The target is a bacterial toxin of the HigB family, the toxic partner in a type II toxin-antitoxin system. The binder is a helical miniprotein of 73 residues.

Target sequence: MKLRGVRTLEKFKKKHADVSGPLNAWRAEVEAAQWEGPQAVKERFPHASILADNRIIFNIKGNHYRLVVQVRYVNQLVMIEWIGTHAEYDKKTFG

Starting binder sequence: MAKLSRKERRRKERQARRNMRRYRRLARKLIRKYGVKLDEDDYELIDDMIEFYAIDGDEKNFMKNLRSLLDAQ

The predicted pose of the binder on its target:
């Protein structure tokens, strides 16, 4: 897959040093993958949440961080929409 | 999954280019309205958003994520 909006990840890593390793591992996995649909994502990331509109929530470093992306499978694109702590995510969904 | 014809592919590309021009105009207006300072990385992120959401004409998610970026400034 090709990632878009990776600047969001780089800014987050500067604020949260402990996320850098897990997030780099996630990025390497996604960049190497050729997902044809949501089932391919679940096979590799069983704890990912598949949402409407090809949006996916990943857990990064266990349950510490949530990463929200949107996917275009035909184009092999992943857009980084948001990353934050679990608590920040819960506050955002109430917003 | 059926392959798109050359004609269908060209039509989608034209639509995506029209959407990109529209989203650039919307972004300029909203940035001006917010009055925030953006760095080069922020503009690169906005360009990435424009290109991504223009493919399927997803103005709703484009504007949602652009507002989220500007609110965080």
């Amino acid at each position: 897959m090709k990632l878009r909006g990776v600047r969001t990840l780089e800014k987050f890593k500067k604020k949260h040093a402990d996320v850098s390793g897990p997030l780099n591992a996630w990025r390497a996995e996604v960049e190497a993958a050729q997902w044809e649909g949501p089932q391919a994502v679940k096979e590799r990331f069983p704890h990912a949440s598949i949402l409407a509109d090809n949006r996916i929530i990943f857990n990064i470093k266990g349950n510490h961080y949530r990463l929200v992306v949107q996917v275009r499978y035909v184009n092999q694109l992943v857009m980084i929409e948001w990353i934050g702590t679990h608590a920040e995510y819960d506050k955002k969904t109430f917003g | 999954m059926a392959k798109l014809s050359r004609k269908e592919r060209r039509r989608k590309e034209r639509q995506a280019r029209r959407n990109m021009r529209r989203y650039r105009r919307l972004a300029r207006k909203l940035i001006r309205k917010y009055g925030v300072k953006l760095d080069e990385d922020d503009y690169e992120l906005i360009d990435d958003m424009i290109e991504f959401y223009a493919i399927d004409g997803d103005e709703k998610n484009f504007m949602k994520n652009l507002r989220s970026l500007l609110d965080a400034q």

The site spans a helix near the target's N-terminus, bearing R7, T8 and K11, and strands bearing R4, R55, Q70, R72, M79 and E81. The binder faces it with its second and third helices. All structures here are computed, and every outcome reflects a prediction of the interface, with nothing measured.

Each trial makes one change to the binder in the best design so far, and the change is carried forward only if it improves on that design.

Problem 1. L45, in the binder's second helix, rests against target G5. After L45S, is the binder predicted to attach better?

Solution. No, it is predicted to attach less well. The binder can no longer be placed reliably, so new contacts are unknown. Small, polar serine probably fails to cover the surface that leucine covers.

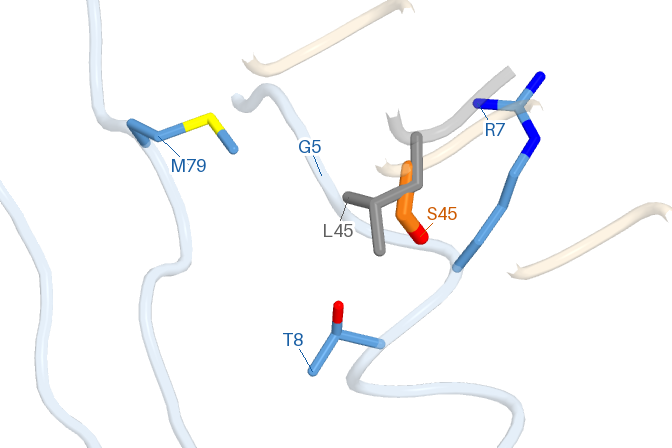
L45S near target G5, R7, T8 and M79, with the old side chain gray, the new one orange and target residues blue. Each close-up shows one of several predicted models, with close polar atoms joined by dashes; a bond that most other predictions lack is treated as absent in the text.

Problem 2. Would L45A, replacing the same leucine against target G5, be expected to raise or lower binding?

Solution. Lower it, most likely, and the modelled position is again uncertain. Alanine is nonpolar and suits helices, so the shortcoming it shares with serine appears to be size.

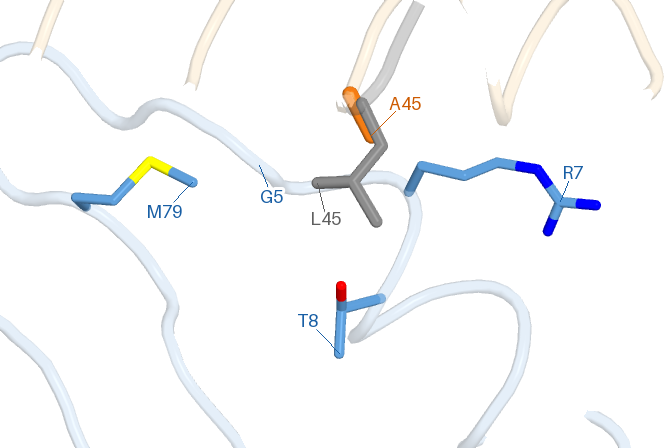
L45A near target G5, R7, T8 and M79.

Problem 3. N61, in the binder's third helix, hydrogen-bonds to target R55. Does the N61W variant gain or lose predicted affinity?

Solution. It loses predicted affinity, and no dependable arrangement emerges. Tryptophan lacks asparagine's oxygen for accepting a hydrogen bond from arginine, and may also be too bulky.

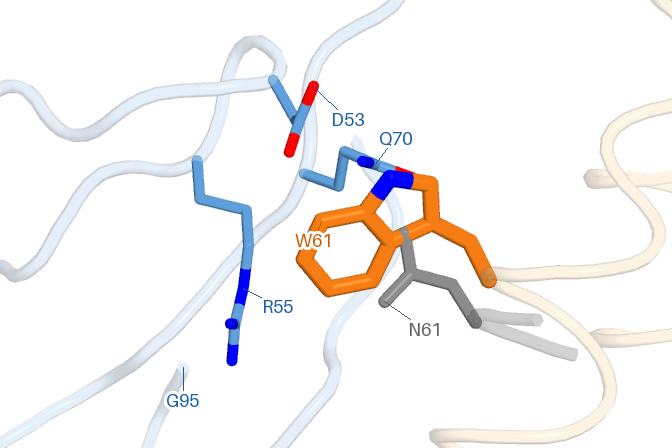
N61W near target D53, R55 and Q70.

Problem 4. Judge N61Q, which lengthens the binder's hydrogen-bond partner for target R55 by one carbon: does modelled binding drop?

Solution. Yes, it drops in the model, which cannot settle on a placement. Glutamine keeps the amide group, so reach and geometry seem to matter as well as chemistry.

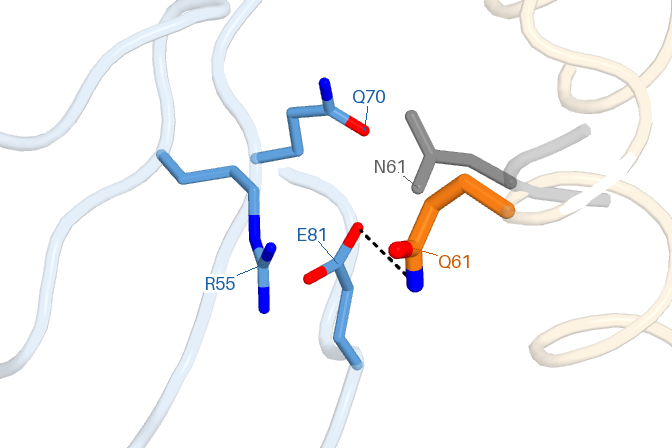
N61Q near target R55, Q70 and E81.

Problem 5. N65, in the binder's third helix, touches target E81 and hydrogen-bonds to it. Does N65H improve predicted affinity?

Solution. Yes, predicted affinity improves greatly, and N65H is carried forward. Histidine lies against target M79 and E81 and hydrogen-bonds to the E81 backbone, while binder M49 loses touch with M79. The ring probably suits this strand because it offers both a flat packing face and a polar nitrogen.

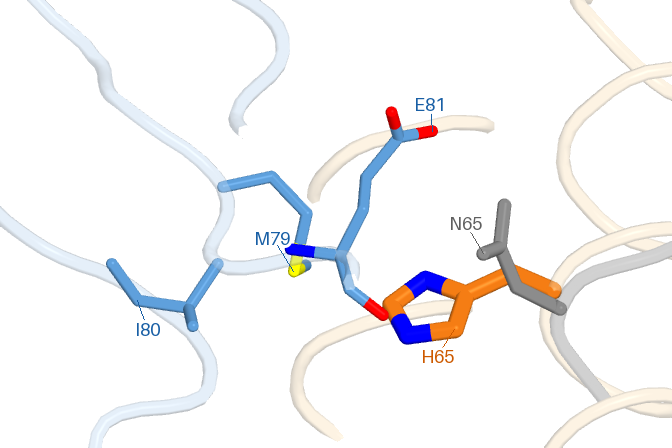
N65H near target M79, I80 and E81.

Problem 6. D56, in the binder's second helix, forms a salt bridge with target R72. Does D56E make the modelled attachment stronger?

Solution. No, it is predicted to be about as before. Glutamate touches R72 without forming the salt bridge. Keeping a negative charge nearby may be enough.

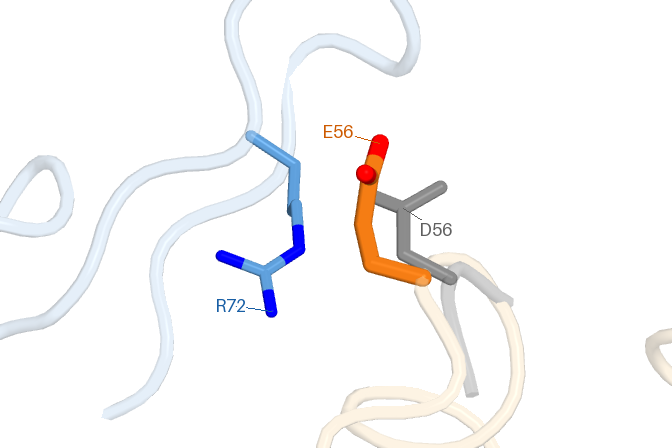
D56E near target R72.

Problem 7. K64, in the binder's third helix, sits close to the similarly charged target R55. Should we expect K64R to raise or lower binding?

Solution. It is expected to raise it, and K64R joins the best design so far. Arginine still puts a positive charge near R55, so the position's own contacts do not explain the gain. Shifts elsewhere may contribute: binder M49 regains target M79, and binder Y53 trades its hydrogen bond to target E81 for a hydrogen bond and packing with Q70.

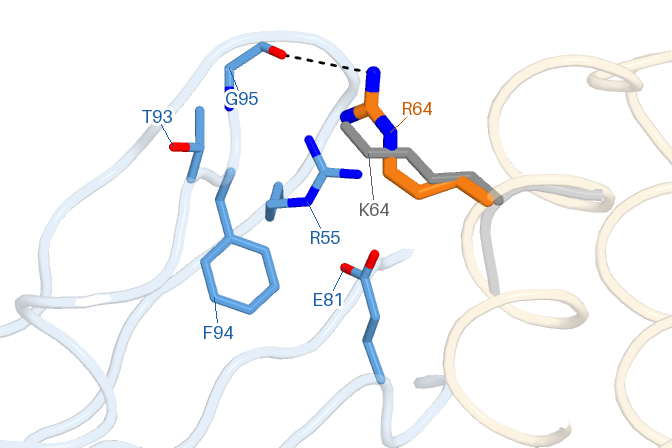
K64R near target R55, E81 and F94.

Problem 8. M20, in the binder's first helix, has no lasting contact with the target. Does M20E gain or lose computed affinity?

Solution. Neither: computed affinity stays about level. Glutamate makes no regular contact either, which likely explains the tolerance, although binder E44 now touches target R7.

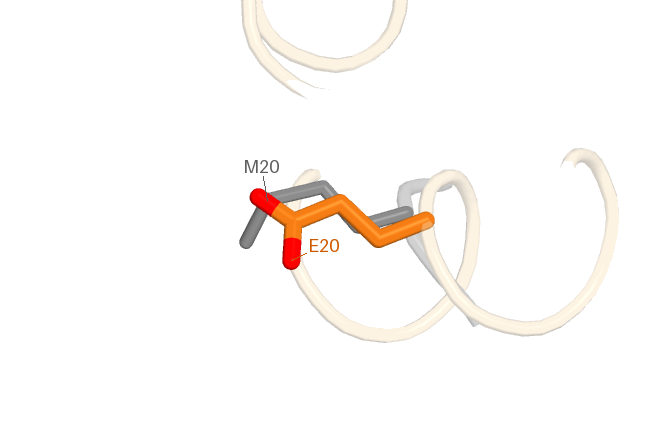
M20E, with no target residue close enough to draw.

Problem 9. R22, also in the binder's first helix, makes no consistent target contact. Does predicted binding drop with R22K?

Solution. No, predicted binding holds steady. Lysine keeps the charge and also stays off the interface, so the target probably encounters little difference.

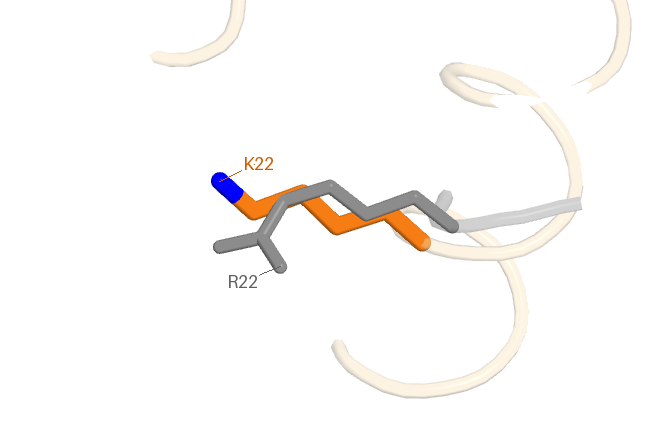
R22K, with no target residue near enough to show.

Problem 10. E51, in the binder's second helix, only grazes target R4. Does E51I improve modelled affinity?

Solution. No, modelled affinity drops. Isoleucine finds no stable partner, and binder Y53 loses its hydrogen bond to target Q70. Glutamate may help by attracting R4 even without close contact.

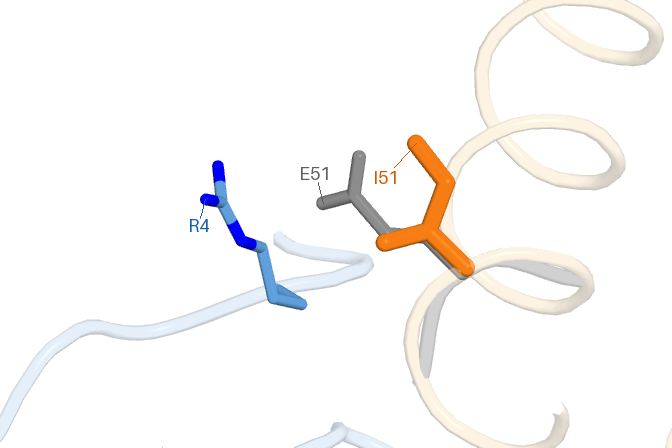
E51I near target R4.

Problem 11. Binder N61 now touches target Q70 as well as hydrogen-bonding to R55. After N61Y, is the binder predicted to attach better?

Solution. No, the predicted attachment is weaker. Tyrosine instead touches and hydrogen-bonds to target D53. Binder Y53 gains contact with target M79 but loses its bond to Q70, and binder D48 lets go of target R4 and G5. Like tryptophan and glutamine, tyrosine may be too long for this spot.

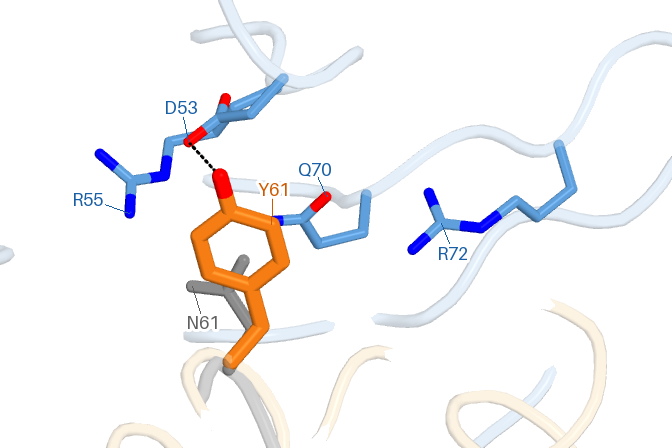
N61Y near target D53, R55 and Q70.

Problem 12. Y53, in the binder's second helix, lies against target Q70 and hydrogen-bonds to it. Would Y53N be expected to raise or lower binding?

Solution. Lower it, most likely. Asparagine bonds to target R72 instead. Binder N61 and R64 form hydrogen bonds to Q70, and R64 pairs with target E81, but N61 loses target R55 and binder H65 loses its backbone bond. The new polar links apparently cannot replace the arrangement built around the ring.

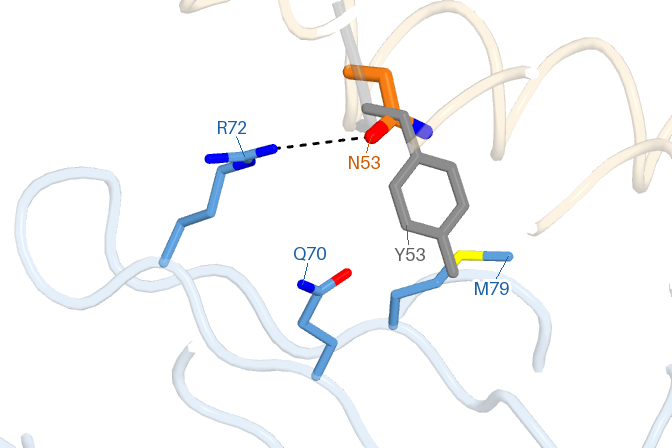
Y53N near target Q70, R72 and M79.

Problem 13. D41, early in the binder's second helix, touches target R7 and forms a salt bridge with it. Does D41H gain or lose predicted affinity?

Solution. The prediction shows neither gain nor loss. Histidine touches R7 without the salt bridge, and binder D48 loses contact with target R4. This ion pair seems dispensable, perhaps because other acidic binder residues lie nearby.

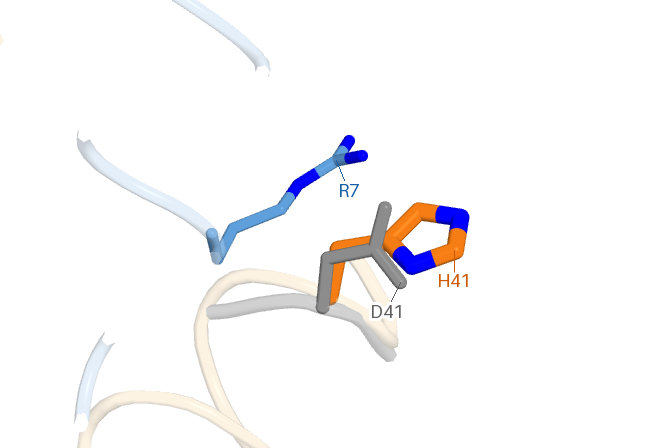
D41H near target R7.

Problem 14. Judge L45I, another replacement for the binder leucine against target G5: does modelled binding drop?

Solution. No, modelled binding climbs, and L45I is kept. Isoleucine nestles against target R7 and T8 in place of G5. Binder D41 adds contact with target K11, and binder I55 and D56 with R72, though binder D58 loses its salt bridge to R72. Unlike serine and alanine, isoleucine preserves leucine's nonpolar bulk, and its branching nearer the backbone may fit the target helix better.

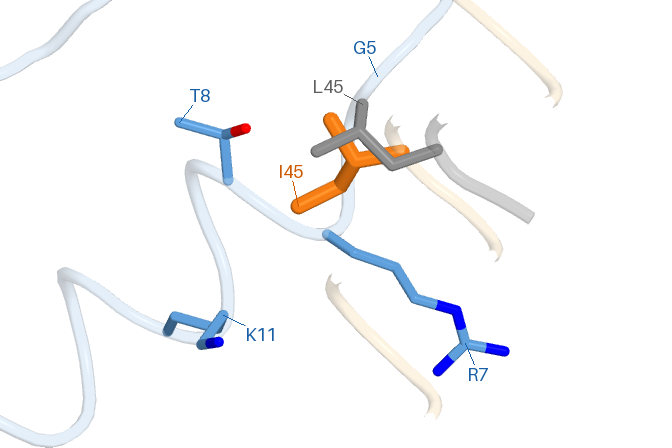
L45I near target G5, R7 and T8.

Problem 15. D58, in the loop between the binder's second and third helices, now just brushes target Q70. Does D58S improve computed affinity?

Solution. No, computed affinity falls. Serine only skims target R72. Binder R64 gains a salt bridge to target E81, but binder N61 loses its hydrogen bond to R55. Aspartate may steady the loop that positions N61, or supply useful charge near the target's arginines.

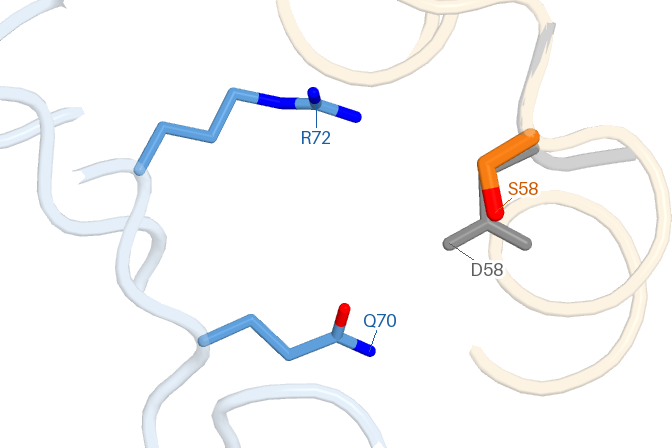
D58S near target Q70 and R72.

Problem 16. Binder Y53 still rests on target Q70 and hydrogen-bonds to it. With Y53R, is the binder predicted to attach better?

Solution. No, it is predicted to attach far less well. Arginine keeps a hydrogen bond to Q70 and adds a salt bridge to target E81, but brings positive charge near target R55. Neither it nor binder N61 now packs against Q70. Repulsion and the missing ring probably outweigh the new ion pair.

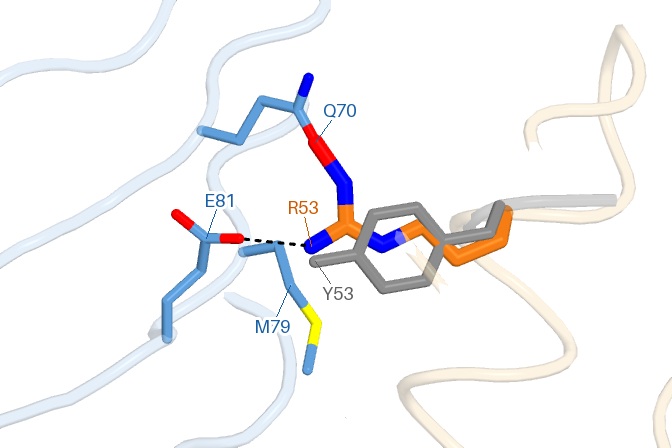
Y53R near target Q70, M79 and E81.

Problem 17. Binder R64 touches target F94 and remains close to the positive R55. Would R64N be expected to raise or lower binding?

Solution. Neither; expected binding is about unchanged. Asparagine makes no persistent contact, and binder M1 leaves target V74. Relief from repulsion may offset the lost packing. The earlier gain from K64R therefore need not mean that this position requires arginine.

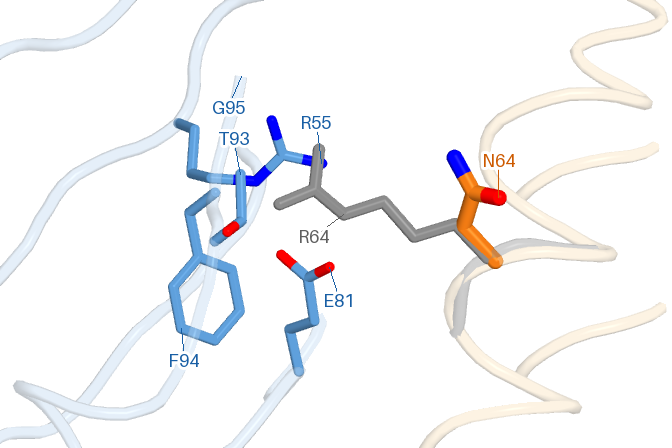
R64N near target R55, E81 and F94.

Problem 18. Y53E puts an acid in place of the binder tyrosine that packs and bonds with target Q70. Does the variant gain or lose predicted affinity?

Solution. It loses a great deal of predicted affinity, and its placement becomes unreliable. Repulsion from target E81 is possible, but since neutral, positive and negative replacements all fare worse, losing the aromatic ring is the likelier common cause.

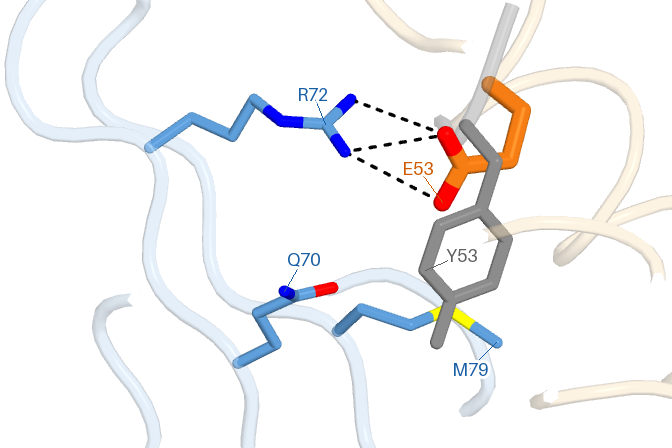
Y53E near target Q70, R72 and M79.

Problem 19. E40, near the start of the binder's second helix, has no regular target partner. Does modelled binding drop with E40A?

Solution. No, it holds steady in the model. Alanine has no regular partner either, so this particular charge probably contributes little.

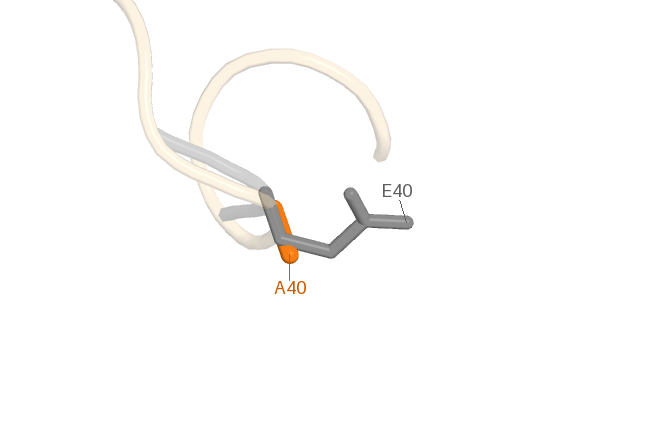
E40A, with no target residue within drawing range.

The best design overall comes from trial 14 and combines N65H, K64R and L45I. It is predicted to bind far better than the starting design, with a confidently modelled interface.

Final binder sequence: MAKLSRKERRRKERQARRNMRRYRRLARKLIRKYGVKLDEDDYEIIDDMIEFYAIDGDEKNFMRHLRSLLDAQ

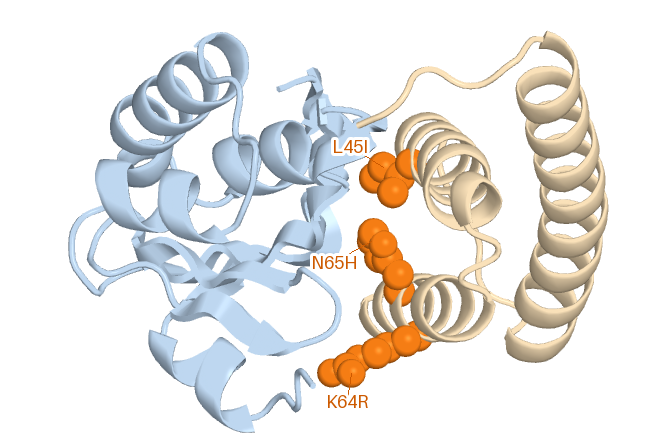
The final complex, with the target pale blue, the binder pale orange and side chains that differ from the start as orange spheres.

Against this target, the predictions favor well-fitted packing along the binder's second and third helices. Position 45 wants a sizable nonpolar side chain, with isoleucine against target R7 and T8 the best of those tried. Position 53 favors tyrosine against target Q70, position 61 a compact asparagine bonding to R55, and position 65 histidine at M79 and the E81 backbone. Binder F52 lies against target Q70, R72, L77 and M79, binder M49 against M79, and binder D48 bonds to the G5 backbone, though no trial tests these three.

Acidic binder residues complement target R4, R7, K11 and R72. The predictions favor retaining E51 and D58 despite their slight contacts, while the individual salt bridges from 41 and 56 appear expendable. At 64, arginine does better than lysine and asparagine about matches arginine. Positions 20, 22 and 40 tolerate the changes tried.

The predictions argue against small side chains at 45, longer ones at 61, and trading the ring at 53 for an amide or a charge, even when the trade adds a hydrogen bond or salt bridge.